# Designing a minibinder against methionine sulfoxide reductase MsrA

This site on peptide methionine sulfoxide reductase MsrA asks a binder to cover greasy side chains that lie among charged ones. Leucine, isoleucine and phenylalanine share the surface with glutamates, lysines and an arginine, so any attempt to bury nonpolar surface must also reckon with the charges beside it. All structures and effects on binding described here are computed estimates, and none has been measured.

Target sequence: MTDQRNDKAVQTATLAGGCFWCIESALNMVKGIITAKPGYMGGQSTAPTYEEVCTGSSGHAEVVQLEFDSEVISYREILEIFFSLHNPTQLNRQGNDIGTQYRSEVFTHDALQQKIALAIIEEINQEQLFDDSIVTEVSPAVTFYCGEDYHQNYFKNNPENQYCQAVVSPKLAKFRKTFVAKLK

Starting binder sequence: DPDDEDRENLQAMKLAFFMIRHEVRGMSLDEAIAALLAFADEVRRQLGVSADSPGYQELVREHLDLIRAAR

The binder has 71 residues and initially meets the target through its first and second helices. Each design is made from, and compared with, the best one so far, called the working design.

Design 1. With A12L, binding is expected to stay level with the starting design. Ala12, in the binder's first helix, rests against the target's Lys174, and leucine does the same without finding another partner. Binder Glu5 also gains a salt bridge to that lysine. The extra bulk seems to be tolerated but unrewarded, and alanine stays.

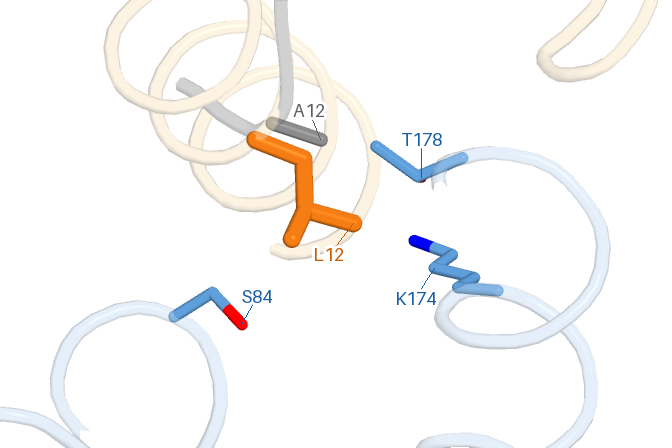
A12L near target Ser84, Lys174 and Thr178, with the old side chain in gray, the new one in orange and target residues in blue. Dashes in these pictures mark polar contacts in a single prediction; the text follows the consensus of the predictions, so the two can differ.

Design 2. The L47S variant is predicted to bind less avidly than the working design. Leu47, in the second helix, lies against the target's Lys177, whereas serine makes no lasting contact. Lysine carries its charge on a long hydrocarbon stem, which a leucine can cover and a short, polar serine probably cannot. Leucine is retained.

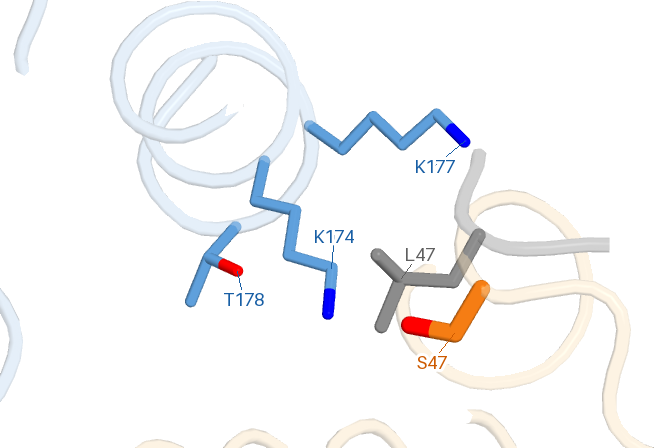
L47S with target Lys174, Lys177 and Thr178.

Design 3. For E8T, the model expects binding to hold. Glu8 in the first helix only grazes the target's Lys174, and threonine settles against it more fully. Elsewhere, binder Arg25 comes near the similarly charged target Arg76. These changes may offset each other or may both matter little, and the replacement is not adopted.

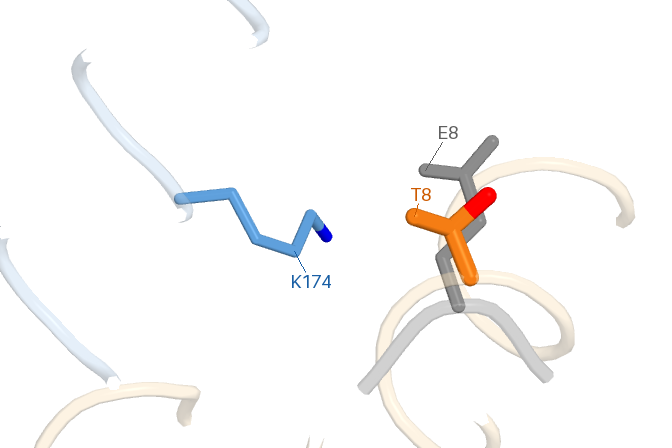
E8T beside target Lys174.

Design 4. The replacement is L15D, and the predicted outcome is a large loss of affinity. Leu15, midway along the first helix, nestles against the target's Ser84, Leu129 and Phe130. With aspartate, the model cannot place the binder with confidence, so no new contacts can be described. A plausible cause is the cost of stripping water from a carboxylate in a largely nonpolar spot. The variant is dropped.

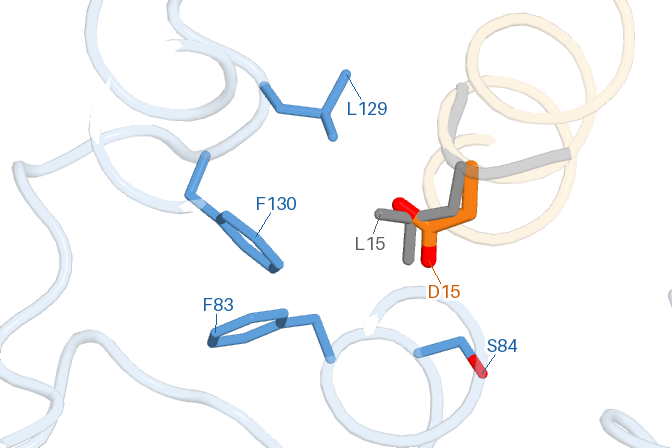
L15D laid onto the earlier design's pose, with target Phe83, Ser84, Leu129 and Phe130.

Design 5. With L15I and L66K in place, the binder appears in the model to outbind the working design. Isoleucine preserves the contacts of Leu15 with target Ser84, Leu129 and Phe130. In the third helix, Leu66 has no regular partner on the target, but lysine forms a salt bridge with Glu127. That charge pair is an attractive explanation, although the effects of the two replacements cannot be separated. Both enter the working design.

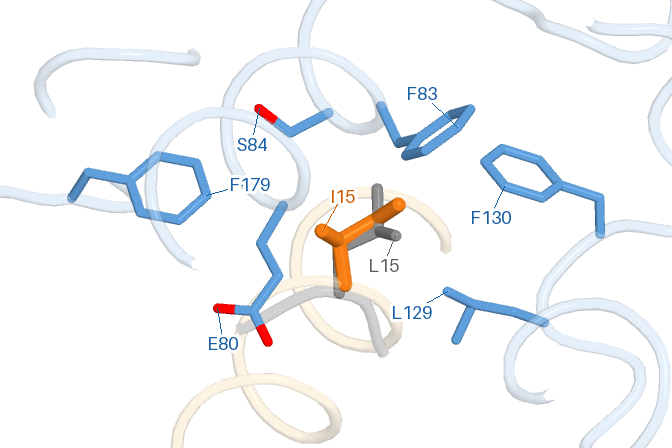
L15I among target Glu80, Phe83, Ser84, Leu129, Phe130 and Phe179.

Design 6. Once E42L is introduced, binding is expected to decrease. Glu42 in the second helix does not engage the target, while leucine reaches its Val180, and binder Glu8 gains a salt bridge to Lys174. However, binder Gln46 loses its own contact with Val180, and Ile15 loses Phe130. The new nonpolar contact seems to come at the expense of existing ones, and glutamate stays.

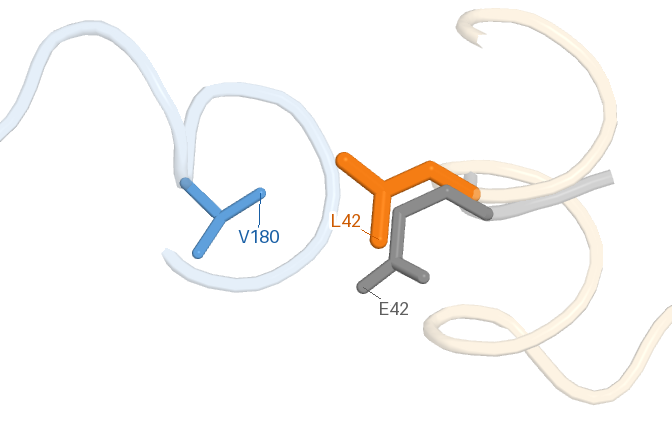
E42L next to target Val180.

Design 7. The F39R variant is predicted to bind more avidly than the working design. Phe39 in the second helix has no persistent contact with the target. Arginine there only brings a positive charge near the target's Lys182, which would ordinarily be unfavorable, so the contacts do not explain the gain. F39R is carried forward.

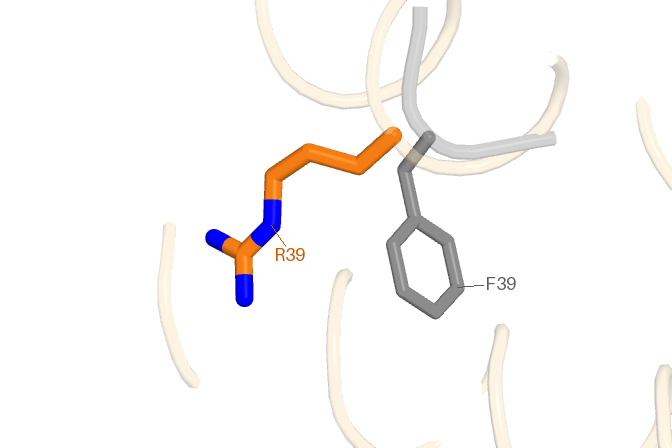
F39R, with no target residue near enough to be drawn.

Design 8. For M19A, the model expects binding to rise. In the working design, Met19 of the first helix presses on target Glu80, Ile81 and Phe179, and alanine keeps only Glu80. Removing a long, flexible side chain may let the helix seat more comfortably, and alanine also favors helical structure. A side chain that touches more of the target does not necessarily fit better. M19A joins the working design.

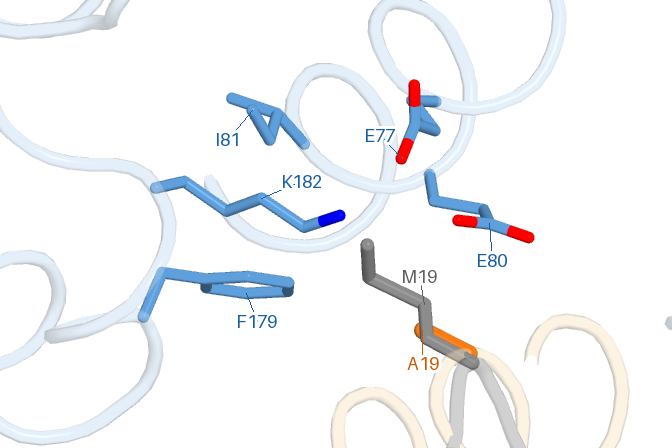
M19A with target Glu77, Glu80, Ile81, Phe179 and Lys182.

Design 9. The replacements are I15F and L47P, and the predicted outcome is a steep loss of affinity. Binder Ile15 now touches target Ser84 and Leu129, to which phenylalanine adds Phe83 and Phe130. Binder Leu47 covers Lys174 and Lys177, while proline merely brushes Lys177. Binder His22 gains a hydrogen bond to Arg76, but Asn9 loses its bond to Lys174, Gln11 leaves Phe130 and Ala19 leaves Glu80. This design alone cannot apportion the blame, and neither replacement is kept.

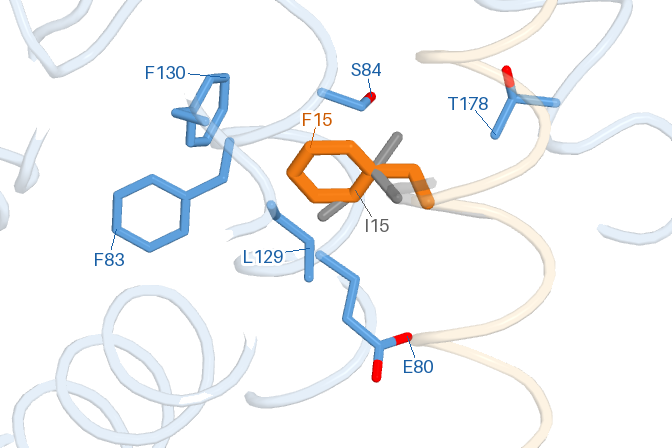
I15F with target Glu80, Phe83, Ser84, Leu129, Phe130 and Thr178.

Design 10. With F18R and E23W together, the binder is predicted to fall far short of the working design. Phe18 in the first helix lies across target Ile120, Glu123, Ile124, Glu127 and Leu129. Arginine gives up the nonpolar partners for salt bridges to Glu80, Glu123 and Glu127, and comes near the positive Arg76. Binder Glu23 pairs with Lys182 while sitting close to the negative Glu77 and Glu80; tryptophan instead leans on Glu77, Phe179 and Lys182. Among other shifts, binder Lys66 loses its bridge to Glu127. Uncovering the nonpolar patch may be the main cost, but either replacement could contribute, and both are discarded.

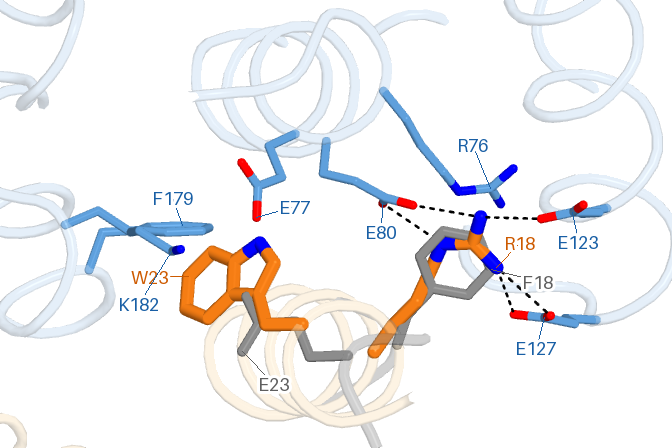
F18R and E23W with target Arg76, Glu77, Glu80, Glu123, Glu127, Phe179 and Lys182.

Design 11. Once K14R and A16R are made in the first helix, binding is expected to stay level. Arg14, like the lysine before it, only skims target Leu129 and Asp131. Ala16 hardly reaches Thr178 and Phe179, whereas arginine rests on both and donates a hydrogen bond to the Thr178 backbone. Ordering a long, flexible side chain may cost about what those contacts return. The working design is unchanged.

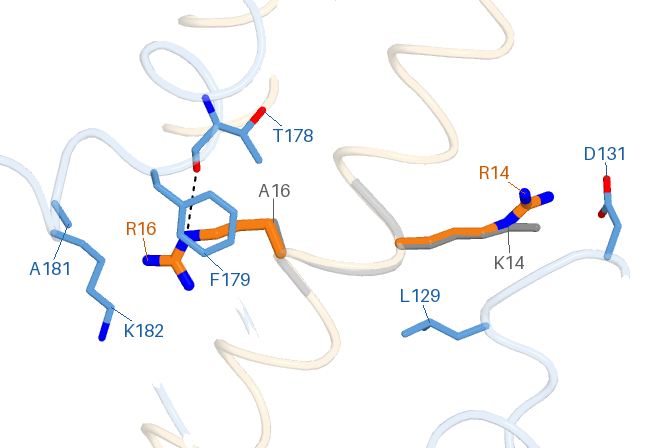
K14R and A16R with target Leu129, Asp131, Thr178 and Phe179.

Design 12. The L47P variant is predicted to bind far less avidly than the working design. Leucine's packing against target Lys174 and Lys177 again dwindles to a glancing touch on Lys177. Binder Asn9 and Ala12 also let go of Lys174, although Glu8 picks it up. Proline lacks the backbone NH that a helix uses for hydrogen bonding, so distortion may compound the lost packing. L47P is rejected, and it could by itself account for design 9, which leaves the effect of I15F unknown.

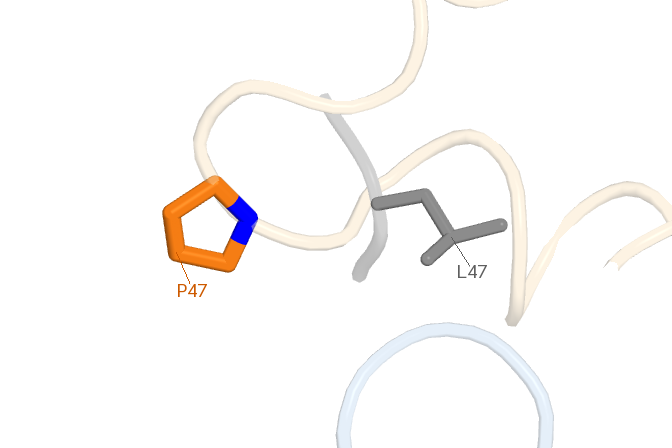
L47P with the old binder laid onto the new pose and no target residue close enough to draw.

Design 13. For F18E, the model expects binding to fall sharply. Of the ring's packing partners on the target, glutamate retains only Leu129, and it sets a negative charge beside Glu123 and Glu127. Repulsion and the uncovering of Ile120 and Ile124 probably both contribute. Phenylalanine stays.

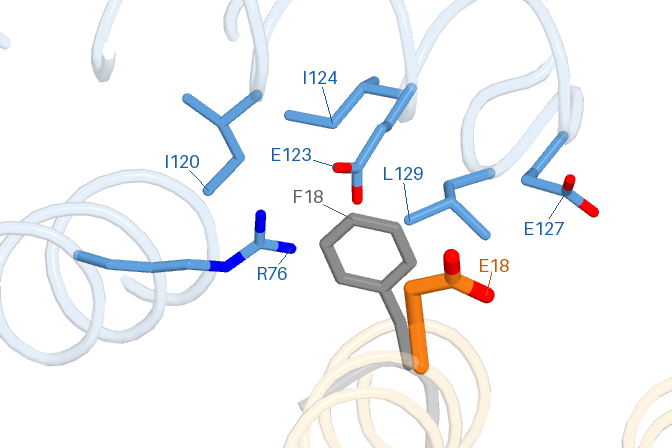
F18E with target Arg76, Ile120, Glu123, Ile124, Glu127 and Leu129.

Design 14. The replacement is F18I, and the predicted outcome is a large loss of affinity. Isoleucine touches target Glu127 and Leu129 but misses Ile120, Glu123 and Ile124. New contacts from binder Lys14 to Leu129 and from Arg21 to Glu123 do not make up for it. Arginine, glutamate and isoleucine all fail to cover the target's Ile120 and Ile124, suggesting that this position needs the ring's reach as well as its nonpolar character. Phe18 is retained.

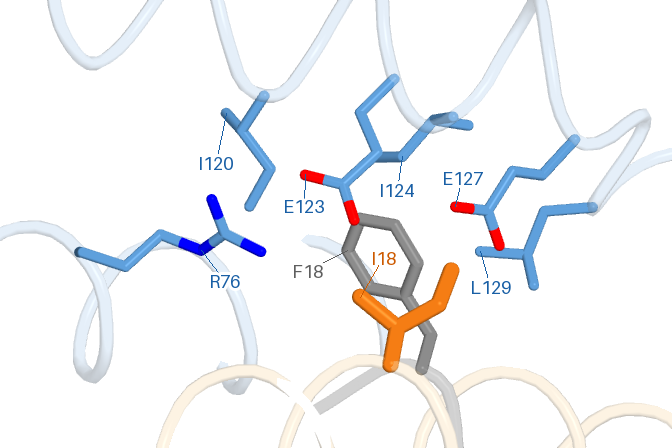
F18I with target Arg76, Ile120, Glu123, Ile124, Glu127 and Leu129.

Design 15. With E8V in place, the binder appears in the model to underperform the working design by a wide margin. Valine sits against target Lys174, which Glu8 only grazes, and no other contact changes. The contacts do not explain the loss. Threonine, similar in shape, is neutral in design 3, although that comparison uses the starting background. Glutamate stays.

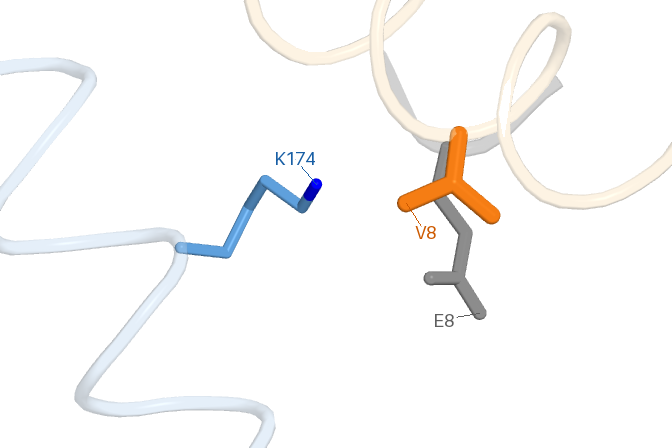
E8V beside target Lys174.

Design 16. Once E23S is introduced, binding is expected to remain level. Serine has no stable contact with the target, giving up both the salt bridge to Lys182 and the unfavorable closeness to Glu77 and Glu80. The attraction and repulsion may roughly cancel. Elsewhere, binder Ala19 reaches Phe179 and Val43 reaches Thr178, while Gln46 loses Val180. The replacement is not adopted.

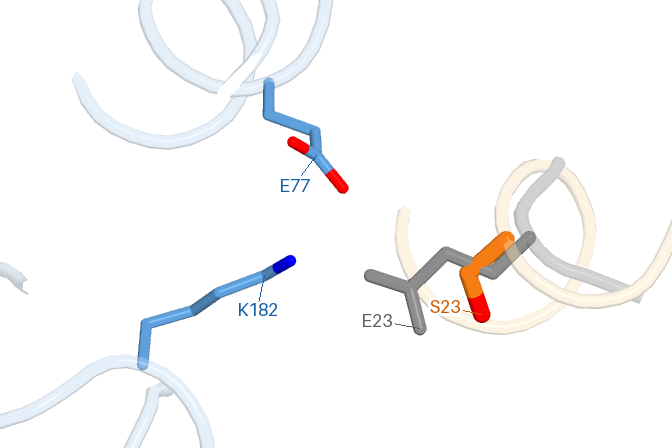
E23S with target Glu77 and Lys182.

Design 17. The H22E variant is predicted to bind about as well as the working design. His22 in the first helix leans on the target's Arg76, and glutamate does likewise without forming the salt bridge that their charges might suggest. Binder Val43 gains a contact with Thr178. Either side chain seems adequate here, and histidine remains.

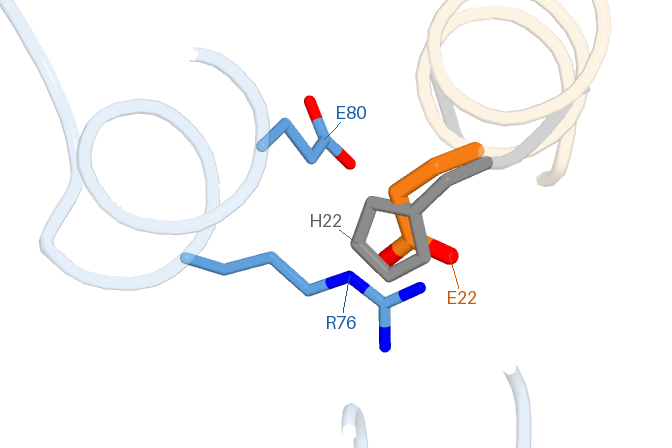
H22E with target Arg76 and Glu80.

Design 18. For E5N, the model expects binding to hold. Glu5, near the start of the first helix, makes only passing contact with target Lys174. Asparagine forms a hydrogen bond to it, and binder Ala12 gains a contact with Thr178. A bond to a flexible lysine probably competes with water and adds little, so the working design stands.

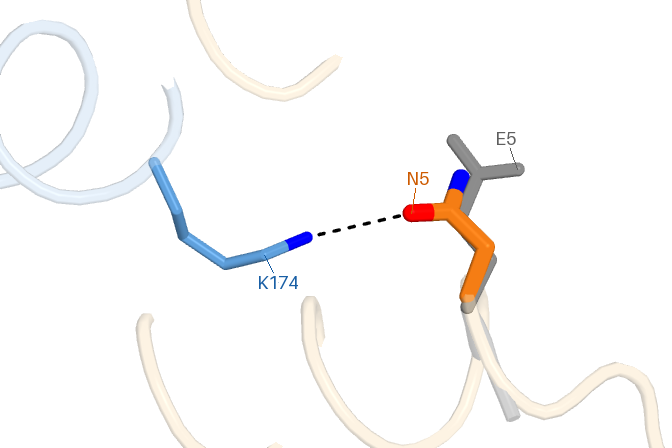
E5N beside target Lys174.

The best design overall is design 8, which carries L15I, M19A, F39R and L66K. It is predicted to bind far better than the starting design, and its interface is modelled with confidence.

Final binder sequence: DPDDEDRENLQAMKIAFFAIRHEVRGMSLDEAIAALLARADEVRRQLGVSADSPGYQELVREHLDKIRAAR

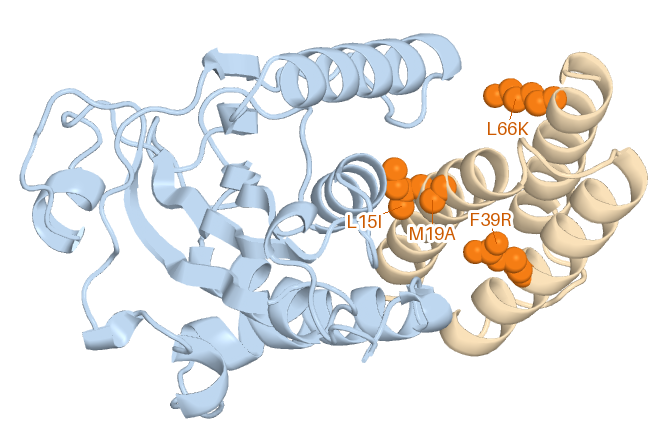
The final complex, with the target in pale blue, the binder in pale orange and side chains that differ from the start as orange spheres.

The predictions favor a binder whose first helix covers the target's nonpolar patch with well-fitted side chains. Position 18 calls for phenylalanine, spanning target Ile120, Ile124 and Leu129. Position 15 suits a branched aliphatic residue against Ser84 and Leu129, and position 19 does better with alanine than with methionine next to Glu80. In the second helix, the model favors leucine at position 47, against Lys174 and Lys177.

Polar contacts surround this core. Binder Asn9 hydrogen bonds to target Lys174, Gln11 bonds to the Leu129 backbone, and Arg21 and Lys66 pair with Glu127, although none is tested alone. Arginine is preferred to phenylalanine at position 39 for reasons the contacts leave open. Positions 5, 12, 14, 16, 22 and 23 tolerate some change, but the extra contacts made there bring no predicted gain.

The predictions argue against aspartate at 15, a charged or smaller side chain at 18, serine or proline at 47, leucine at 42 and valine at 8. On this surface, they favor preserving the nonpolar fit before adding contacts around its edge.